Reshaping a nanobody against a GyrI-like protein

The surface this nanobody covers is a stretch of beta strands, bordered by a helix and by loops, one of them carrying prolines. It mixes aromatic rings with polar and charged groups, and belongs to a GyrI-like domain-containing protein from Bacillales. All structures and binding outcomes here come from computation, and none has been measured.

Target sequence: MHRRLSDIPSVVSPEILLGLSYHAKLGGKGFTHYAAVKVANINKIPDHMVSLSVPKLTYAQTEHNKGQSVKHSYDNLYEWIRNEGYQENNVDGLTHFEQYPMKQDPYDTDPEFTILVPVTK

Starting nanobody: QVQLQESGGGLVQAGGSLRLSCKASGISFGNVITTWYRQAPGKERELVALIERSGLTSTVDSVKGRFTISRDNVQNTVYLEMNNLKPEDTAVYYCNALLPASGVEYWGQGTQVTVSS

Predicted complex (target, then binder):
Amino acid sequence: MHRRLSDIPSVVSPEILLGLSYHAKLGGKGFTHYAAVKVANINKIPDHMVSLSVPKLTYAQTEHNKGQSVKHSYDNLYEWIRNEGYQENNVDGLTHFEQYPMKQDPYDTDPEFTILVPVTK
Amino acid sequence: QVQLQESGGGLVQAGGSLRLSCKASGISFGNVITTWYRQAPGKERELVALIERSGLTSTVDSVKGRFTISRDNVQNTVYLEMNNLKPEDTAVYYCNALLPASGVEYWGQGTQVTVSS
């Protein structure tokens, strides 16, 4: 994504790299992960890229900092969701959503990022 | 340098069990999405089981109840425990690690599993 950012027209928030994870229901059809950037419109799709549309959703979120356990950050967020009376809202198989600083090395093996889980009350 | 190394494959009779291991260096399994794939001769590579960084697991229906994926963060190893093996499970099994921020995948060399009838 970093090498190709200039190839993408209409980027809205170039400082944010998105990570979207989609699960087929009940493990039957597999798992898809996208590294993406947000765009204002889809007029031209660069070679070897795809577009996807994410409906407006409500999210519970938390910050994950370098050196923290990723599992622990997710566990804490899911615990908060349950304690506050929310339920997960996995529209079209989207289970979670992450935001990474574009300045951060995408190959960093101990990254910081924001975790977002779609929810309903 | 990220490296994944599978082990534990071999020849086993139908109904038998094997445990595959994938040991990583240069990356922690706690920071990647880890998937076991398999590829039989003449077939496309297919997902078998996955474990997310959160620890949530999933398996495909054809192996549900027979295969279990697990992770040991202290030894930095992911396992695939395979029980009640069938001849159709014969394949090369690959460990895959996905780094979510880049979308980059790292692959092991594969380990052969052969199930005789």
């Amino acid at each position: 994504m970093h090498r190709r950012l200039s190839d993408i027209p209409s980027v809205v928030s170039p400082e944010i790299l998105l990570g979207l994870s989609y699960h087929a229901k009940l493990g039957g059809k597999g798992f898809t992960h996208y590294a993406a950037v947000k765009v204002a419109n889809i007029n031209k799709i660069p070679d070897h890229m795809v577009s996807l549309s994410v409906p407006k959703l409500t999210y519970a979120q938390t910050e994950h900092n370098k050196g923290q356990s990723v599992k622990h950050s997710y566990d804490n967020l899911y615990e908060w969701i349950r304690n506050e009376g929310y339920q997960e809202n996995n529209v079209d198989g989207l289970t979670h959503f992450e935001q990474y600083p574009m300045k951060q090395d995408p190959y960093d093996t101990d990254p910081e990022f924001t975790i977002l889980v779609p929810v309903t009350k | 340098q990220v490296q994944l190394q599978e082990s534990g494959g071999g020849l086993v009779q139908a109904g038998g069990s094997l445990r595959l291991s994938c040991k990583a260096s240069g990356i922690s399994f706690g920071n990647v999405i880890t998937t076991w794939y398999r590829q039989a001769p003449g077939k496309e590579r297919e997902l078998v089981a996955l474990i997310e960084r959160s620890g949530l697991t999933s398996t495909v229906d054809s192996v549900k109840g027979r295969f279990t994926i697990s992770r040991d963060n202290v030894q930095n190893t992911v396992y695939l425990e395979m029980n009640n093996l069938k001849p159709e499970d014969t394949a090369v099994y690959y460990c895959n690690a996905l780094l979510p921020a880049s979308g980059v995948e790292y692959w092991g060399q594969g380990t052969q599993v052969t199930v005789s009838s």

Residues are numbered sequentially along each chain, not by an antibody scheme. At the start, the nanobody's CDR1 loop touches target Thr109, CDR2 spans the strands and the helix, and CDR3 lies against target His33, Tyr100, Pro106 and Tyr107. Each round makes substitutions in the incumbent, the best design so far, and is judged against it.

What does Ala101Tyr do in CDR3? Prediction: affinity falls. The alanine sits against target Tyr100 and Pro106. Tyrosine keeps both, reaches Pro111 and hydrogen bonds to the backbone of Asp108. But the nanobody shifts, pulling its Leu98 off target His33 and its Ser102 off target Tyr107. The ring seems to win its contacts at its neighbours' expense, and alanine stays.

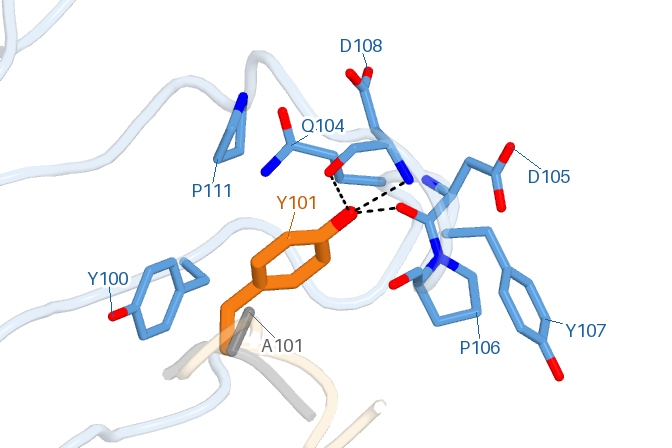
Ala101Tyr near target Tyr100, Pro106, Asp108 and Pro111, with the old side chain gray, the new one orange and target residues blue. The close-ups each come from a single predicted structure, whose polar contacts are dashed; a bond that most other predictions lack is treated as absent in the text.

How does Leu98Ala + Leu99Phe fare in the same loop? Prediction: the pair is inferior by the score. The leucines rest on target His33 and Tyr107 respectively. With one shortened and the other enlarged, the model finds no reliable placement for the nanobody. Either change could be responsible, and both leucines remain.

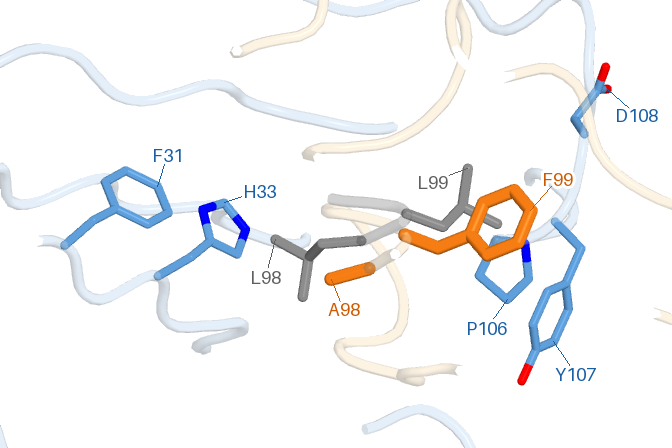
Leu98Ala + Leu99Phe with target Phe31, His33, Pro106 and Tyr107.

What about Ser102Met + Val104Gly, further along CDR3? Prediction: affinity falls. Both original residues touch target Tyr107. Methionine keeps the serine's contact with Pro106 but trades Tyr107 for Tyr100 and Gln104, while glycine only grazes Tyr107. The backbone hydrogen bond to target His33 also passes from binder Pro100 to Ala101. Uncovering the Tyr107 ring is a plausible cost, though the two effects cannot be separated. Neither is kept.

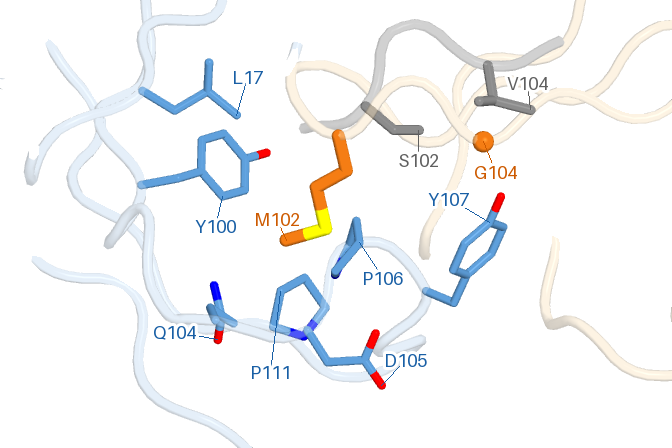
Ser102Met + Val104Gly among target Tyr100, Gln104, Pro106 and Tyr107.

How does CDR2 respond to Ser54Arg + Thr59Val? Prediction: affinity is essentially unchanged. Ser54 lies against Tyr74 of the target helix. Arginine keeps that contact and extends to Tyr78, packing against it and forming a hydrogen bond. Binder position 59 has no lasting contact as either residue. The extra reach brings the pair no net gain, so the incumbent stands.

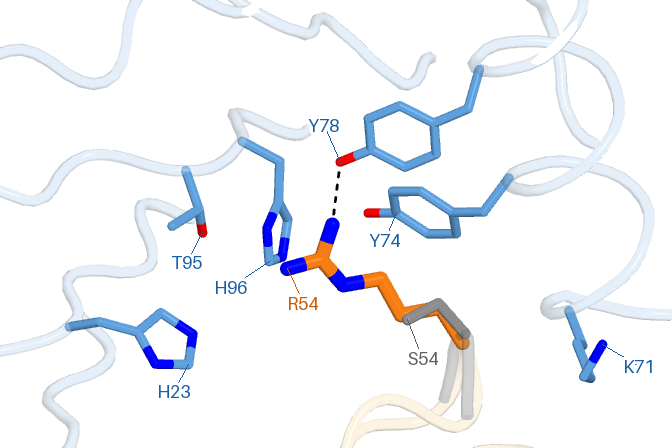
Ser54Arg near target Tyr74 and Tyr78.

What happens with Ser102Ala in CDR3? Prediction: affinity rises. Serine and alanine both nestle against target Pro106 and Tyr107, so the difference probably lies in chemistry. A hydroxyl pays to shed water when pressed against nonpolar rings, whereas a methyl group of nearly the same size suits them. Ala102 joins the incumbent.

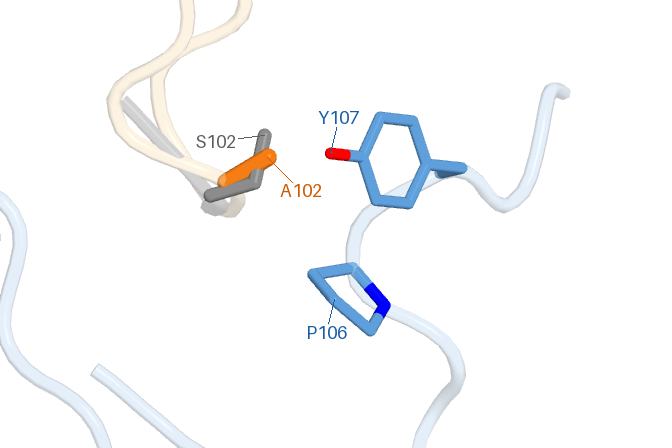
Ser102Ala beside target Pro106 and Tyr107.

Next door, what is the effect of Ala101Gly? Prediction: by the score, this variant is inferior. Without the methyl that meets target Tyr100 and Pro106, the residue merely brushes Leu17 and Tyr100. The nanobody moves, and the backbone of its Pro100 loses the hydrogen bond to target His33. Since tyrosine also displaces the binder, this spot appears to need a small side chain that still fills it. Ala101 is retained.

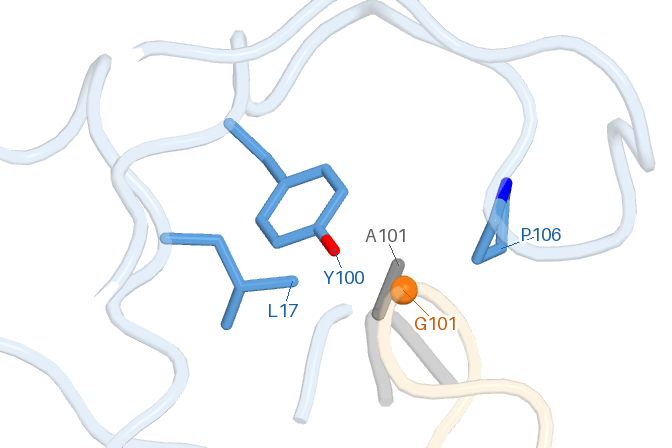
Ala101Gly with target Leu17, Tyr100 and Pro106.

Where does Leu56Phe in CDR2 lead? Prediction: the score shows no real difference. Leucine here touches target Tyr78, while phenylalanine lies against His23. Exchanging one ring partner for another may be an even trade, and the incumbent keeps leucine.

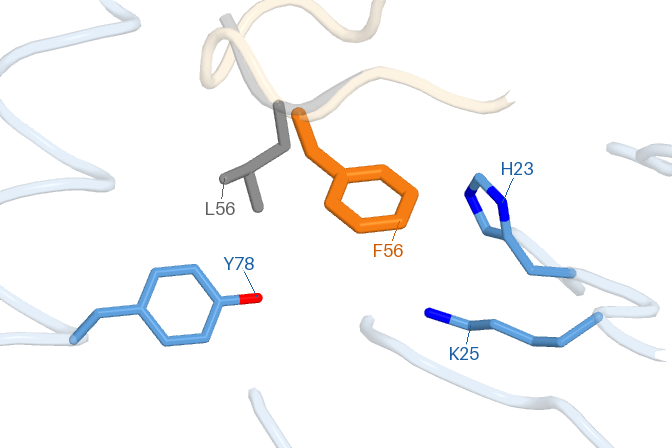
Leu56Phe with target His23 and Tyr78.

What comes of Gly30Arg + Ser54Leu, in CDR1 and CDR2? Prediction: affinity falls. Gly30 is just within reach of target Val70, and arginine finds no stable partner in its place. Leucine meets target Tyr74 as serine does. Added bulk yields no new partner, but the contacts do not reveal which substitution does the harm. Both are dropped.

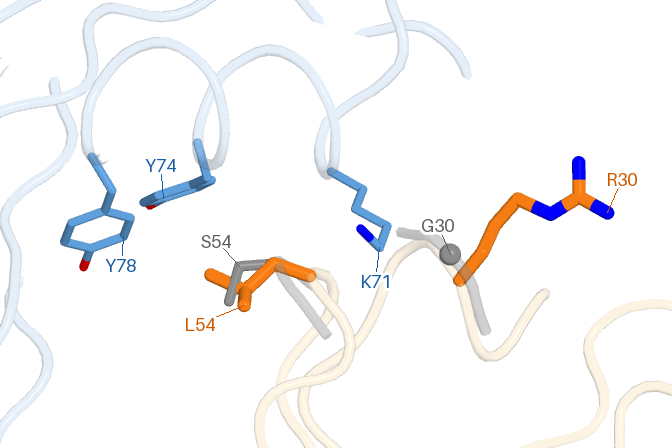
Ser54Leu, from the Gly30Arg + Ser54Leu variant, by target Lys71, Tyr74 and Tyr78.

And Ser54Asp + Leu98Phe? Prediction: affinity falls steeply. In the incumbent, Ser54 contacts target Tyr74, and Leu98 contacts target Phe31 and His33. The variant has no trustworthy bound arrangement. A charge beside the helix or a rigid ring against the strands could each be at fault, and the pair is discarded.

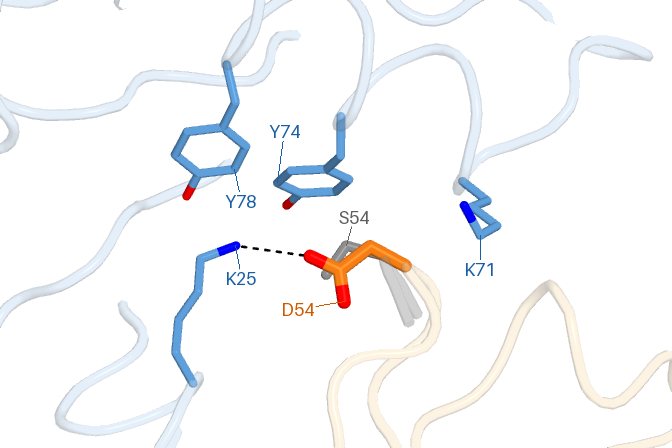
Ser54Asp, from the Ser54Asp + Leu98Phe variant, near target Lys71, Tyr74 and Tyr78.

How does Asn31Leu + Ser54Gly compare? Prediction: the pair is superior by the score. In CDR1, asparagine's hydrogen bond to the backbone of target Thr109 gives way to leucine packing against Thr109 and Pro111. Glycine at 54 only skims Val70, Lys71, Tyr74 and Asp75 on the helix. Binder Arg53 gains target Phe113, while binder Val104 leaves target Tyr107. Nonpolar contact with the loop may help, as may clearance at the helix, but neither is tested alone. Both are carried forward.

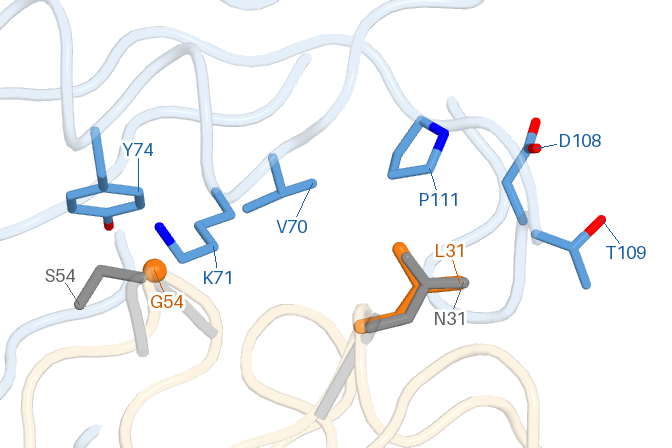
Asn31Leu + Ser54Gly with target Val70, Tyr74, Thr109 and Pro111.

What does Arg53His change in CDR2? Prediction: affinity stays about level. Arginine lies along target Val70 and Phe113 and forms a salt bridge with Glu98. Histidine loses Phe113 but keeps Val70, and it packs against Glu98 and hydrogen bonds to it. A compact polar ring can apparently stand in for the salt bridge. With nothing gained, Arg53 stays.

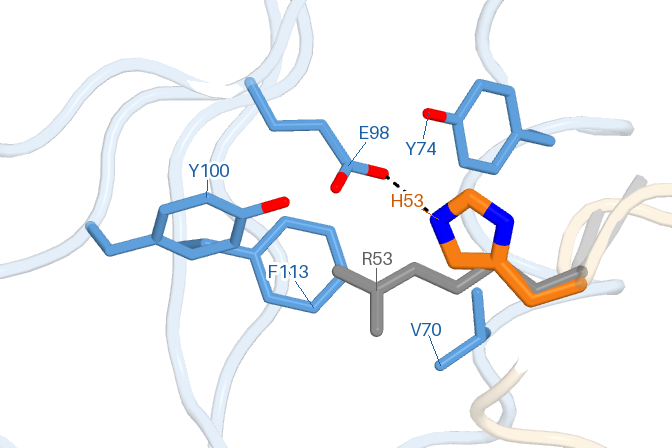
Arg53His among target Val70, Glu98 and Phe113.

What follows from Leu50Gln, also in CDR2? Prediction: the variant is far inferior by the score. Leucine presses on target Phe31, and with glutamine the model cannot settle on a binding position. The residues are similar in size, which suggests that a polar amide is a poor partner for this phenyl ring. Glutamine is not adopted.

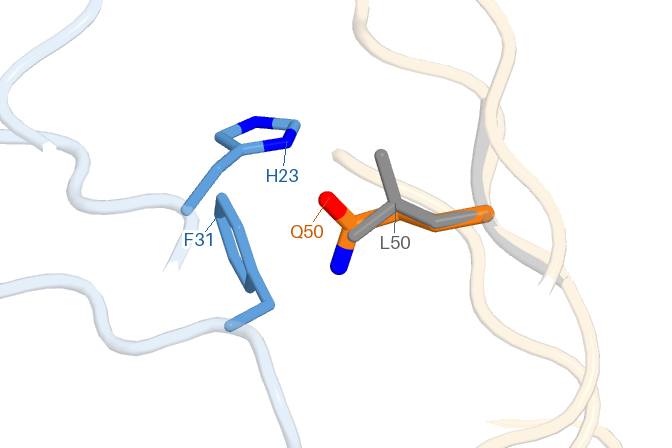
Leu50Gln, laid onto the earlier design's pose, with target His23 and Phe31.

Back in CDR3, what does Ala102Gly do? Prediction: affinity falls sharply. The methyl against target Pro106 and Tyr107 disappears, and no dependable complex emerges. Glycine may both leave a gap and make the loop more flexible. Alanine, which also outperforms serine here, is kept.

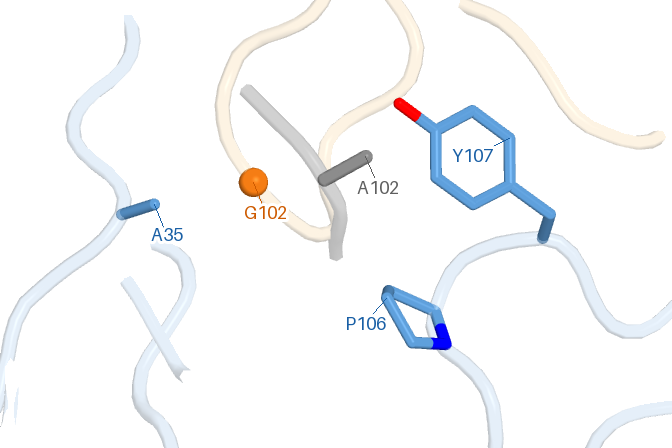
Ala102Gly, laid onto the earlier design's pose, near target Pro106 and Tyr107.

How is Arg53Tyr received? Prediction: there is a large fall in affinity. Tyrosine still touches target Val70 and Phe113, and replaces the salt bridge to Glu98 with packing and a hydrogen bond. These contacts do not explain the loss, since histidine gives up the salt bridge too without penalty. The longer rigid ring may simply fit badly. Arginine remains.

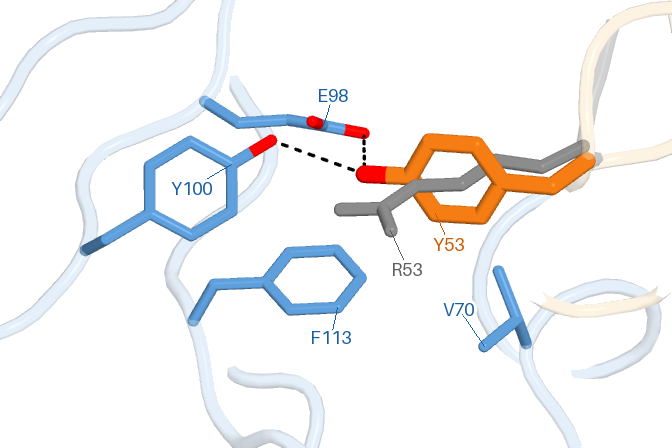
Arg53Tyr with target Val70, Glu98 and Phe113.

What is the result of Leu50Val? Prediction: affinity rises. Valine contacts target Phe31 just as leucine does, and the differences appear around it. Binder Ile33 gains target His33, while binder Glu52 gains target Phe31 and swaps a hydrogen bond to His96 for one to Ser21. The backbone bond from binder Pro100 to target His33 is lost. A shorter side chain that is still nonpolar, unlike glutamine, may let its neighbours settle onto the strands. Val50 enters the incumbent.

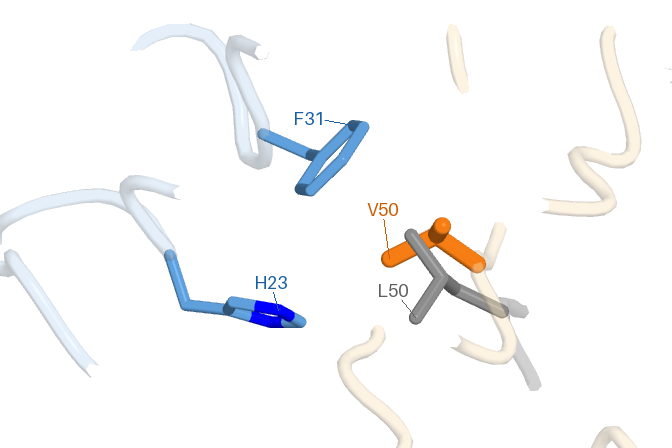
Leu50Val beside target His23 and Phe31.

What does Leu98Phe do on its own? Prediction: the score ranks it as greatly inferior. Both side chains lie against target His33, and binder Arg53 even adds a hydrogen bond to target Tyr100, so the contacts offer no clear reason. The ring may be too bulky or stiff here. It could also account for the earlier loss alongside Ser54Asp, leaving aspartate's effect unknown. Leu98 stays.

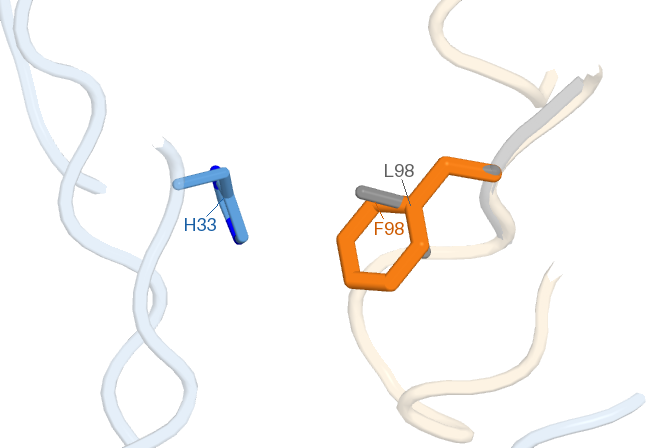
Leu98Phe against target His33.

How about Ser58Thr in CDR2? Prediction: affinity falls a long way. Serine sits against target His23, and threonine leaves the model without a convincing placement. The only addition is a methyl branch, so space may be tight, though that is an inference. Serine is retained.

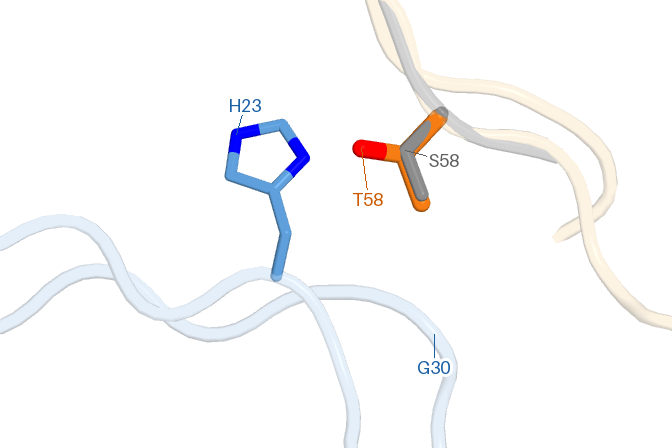
Ser58Thr, laid onto the earlier design's pose, with target His23 and Gly30.

What happens with Gly54Arg? Prediction: it is much inferior by the score. Where glycine skims the helix, arginine packs against target Tyr74, Tyr78 and His96 and hydrogen bonds to Tyr78. Meanwhile binder Leu47 loses target Phe31, and binder Glu52 loses target Ser21 and His96. Arginine was neutral when it replaced serine alongside Thr59Val, so its cost may depend on context: here it seems to disturb the contacts on the strands. Gly54 stays.

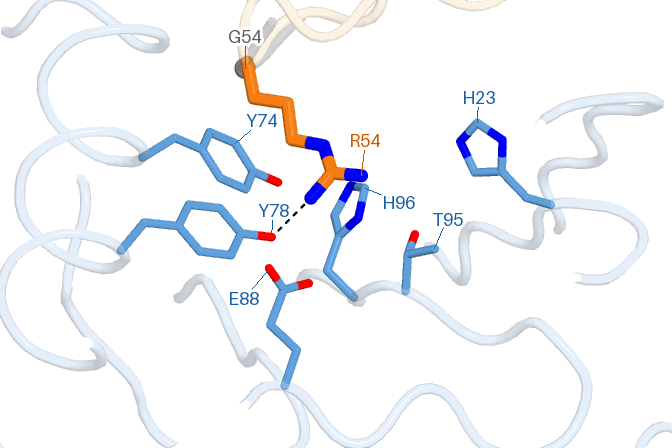
Gly54Arg near target Tyr74, Tyr78 and His96.

The best design overall carries Asn31Leu + Leu50Val + Ser54Gly + Ser102Ala. Its predicted affinity is far above that of the starting nanobody, and its interface is modelled with confidence.

Final nanobody: QVQLQESGGGLVQAGGSLRLSCKASGISFGLVITTWYRQAPGKERELVAVIERGGLTSTVDSVKGRFTISRDNVQNTVYLEMNNLKPEDTAVYYCNALLPAAGVEYWGQGTQVTVSS

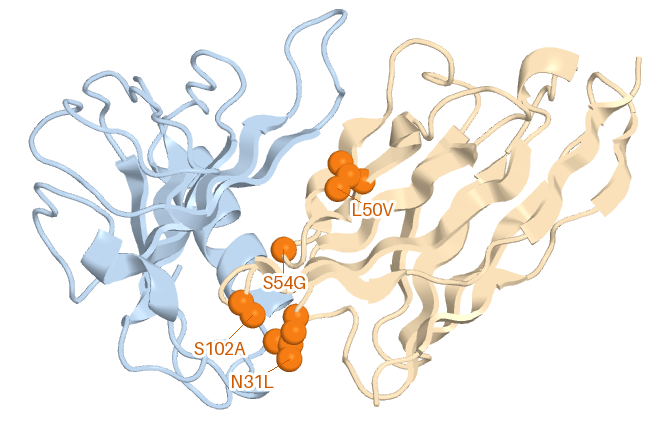
The final complex, with the target pale blue, the binder pale orange and side chains that differ from the start shown as orange spheres.

On the target's strands, the predictions favor modest aliphatic side chains. Binder Ile33, framework Leu47 and Val50 cover target Phe31, while binder Ile33, Leu98 and Pro100 meet target His33. Binder Glu52 supplies hydrogen bonds to target Ser21 and His23, with a small serine at 58 beside His23 and either leucine or phenylalanine at 56. Target Glu98 is served by a polar partner at binder position 53, arginine or histidine.

At the target's Pro106 and Tyr107 loop, the predictions favor alanines at binder positions 101 and 102, with Leu99 and Val104 also lying against Tyr107 in the final model. Leucine at 31, facing target Thr109 and Pro111, and glycine at 54, facing the helix, are favored as a pair.

The predictions argue against large rings at binder positions 53, 98 and 101, glycine at 101 or 102, a polar amide at 50, threonine at 58, and arginine at 54 in the final setting. They favor side chains of closely matched size and polarity over longer ones that merely reach more of the target.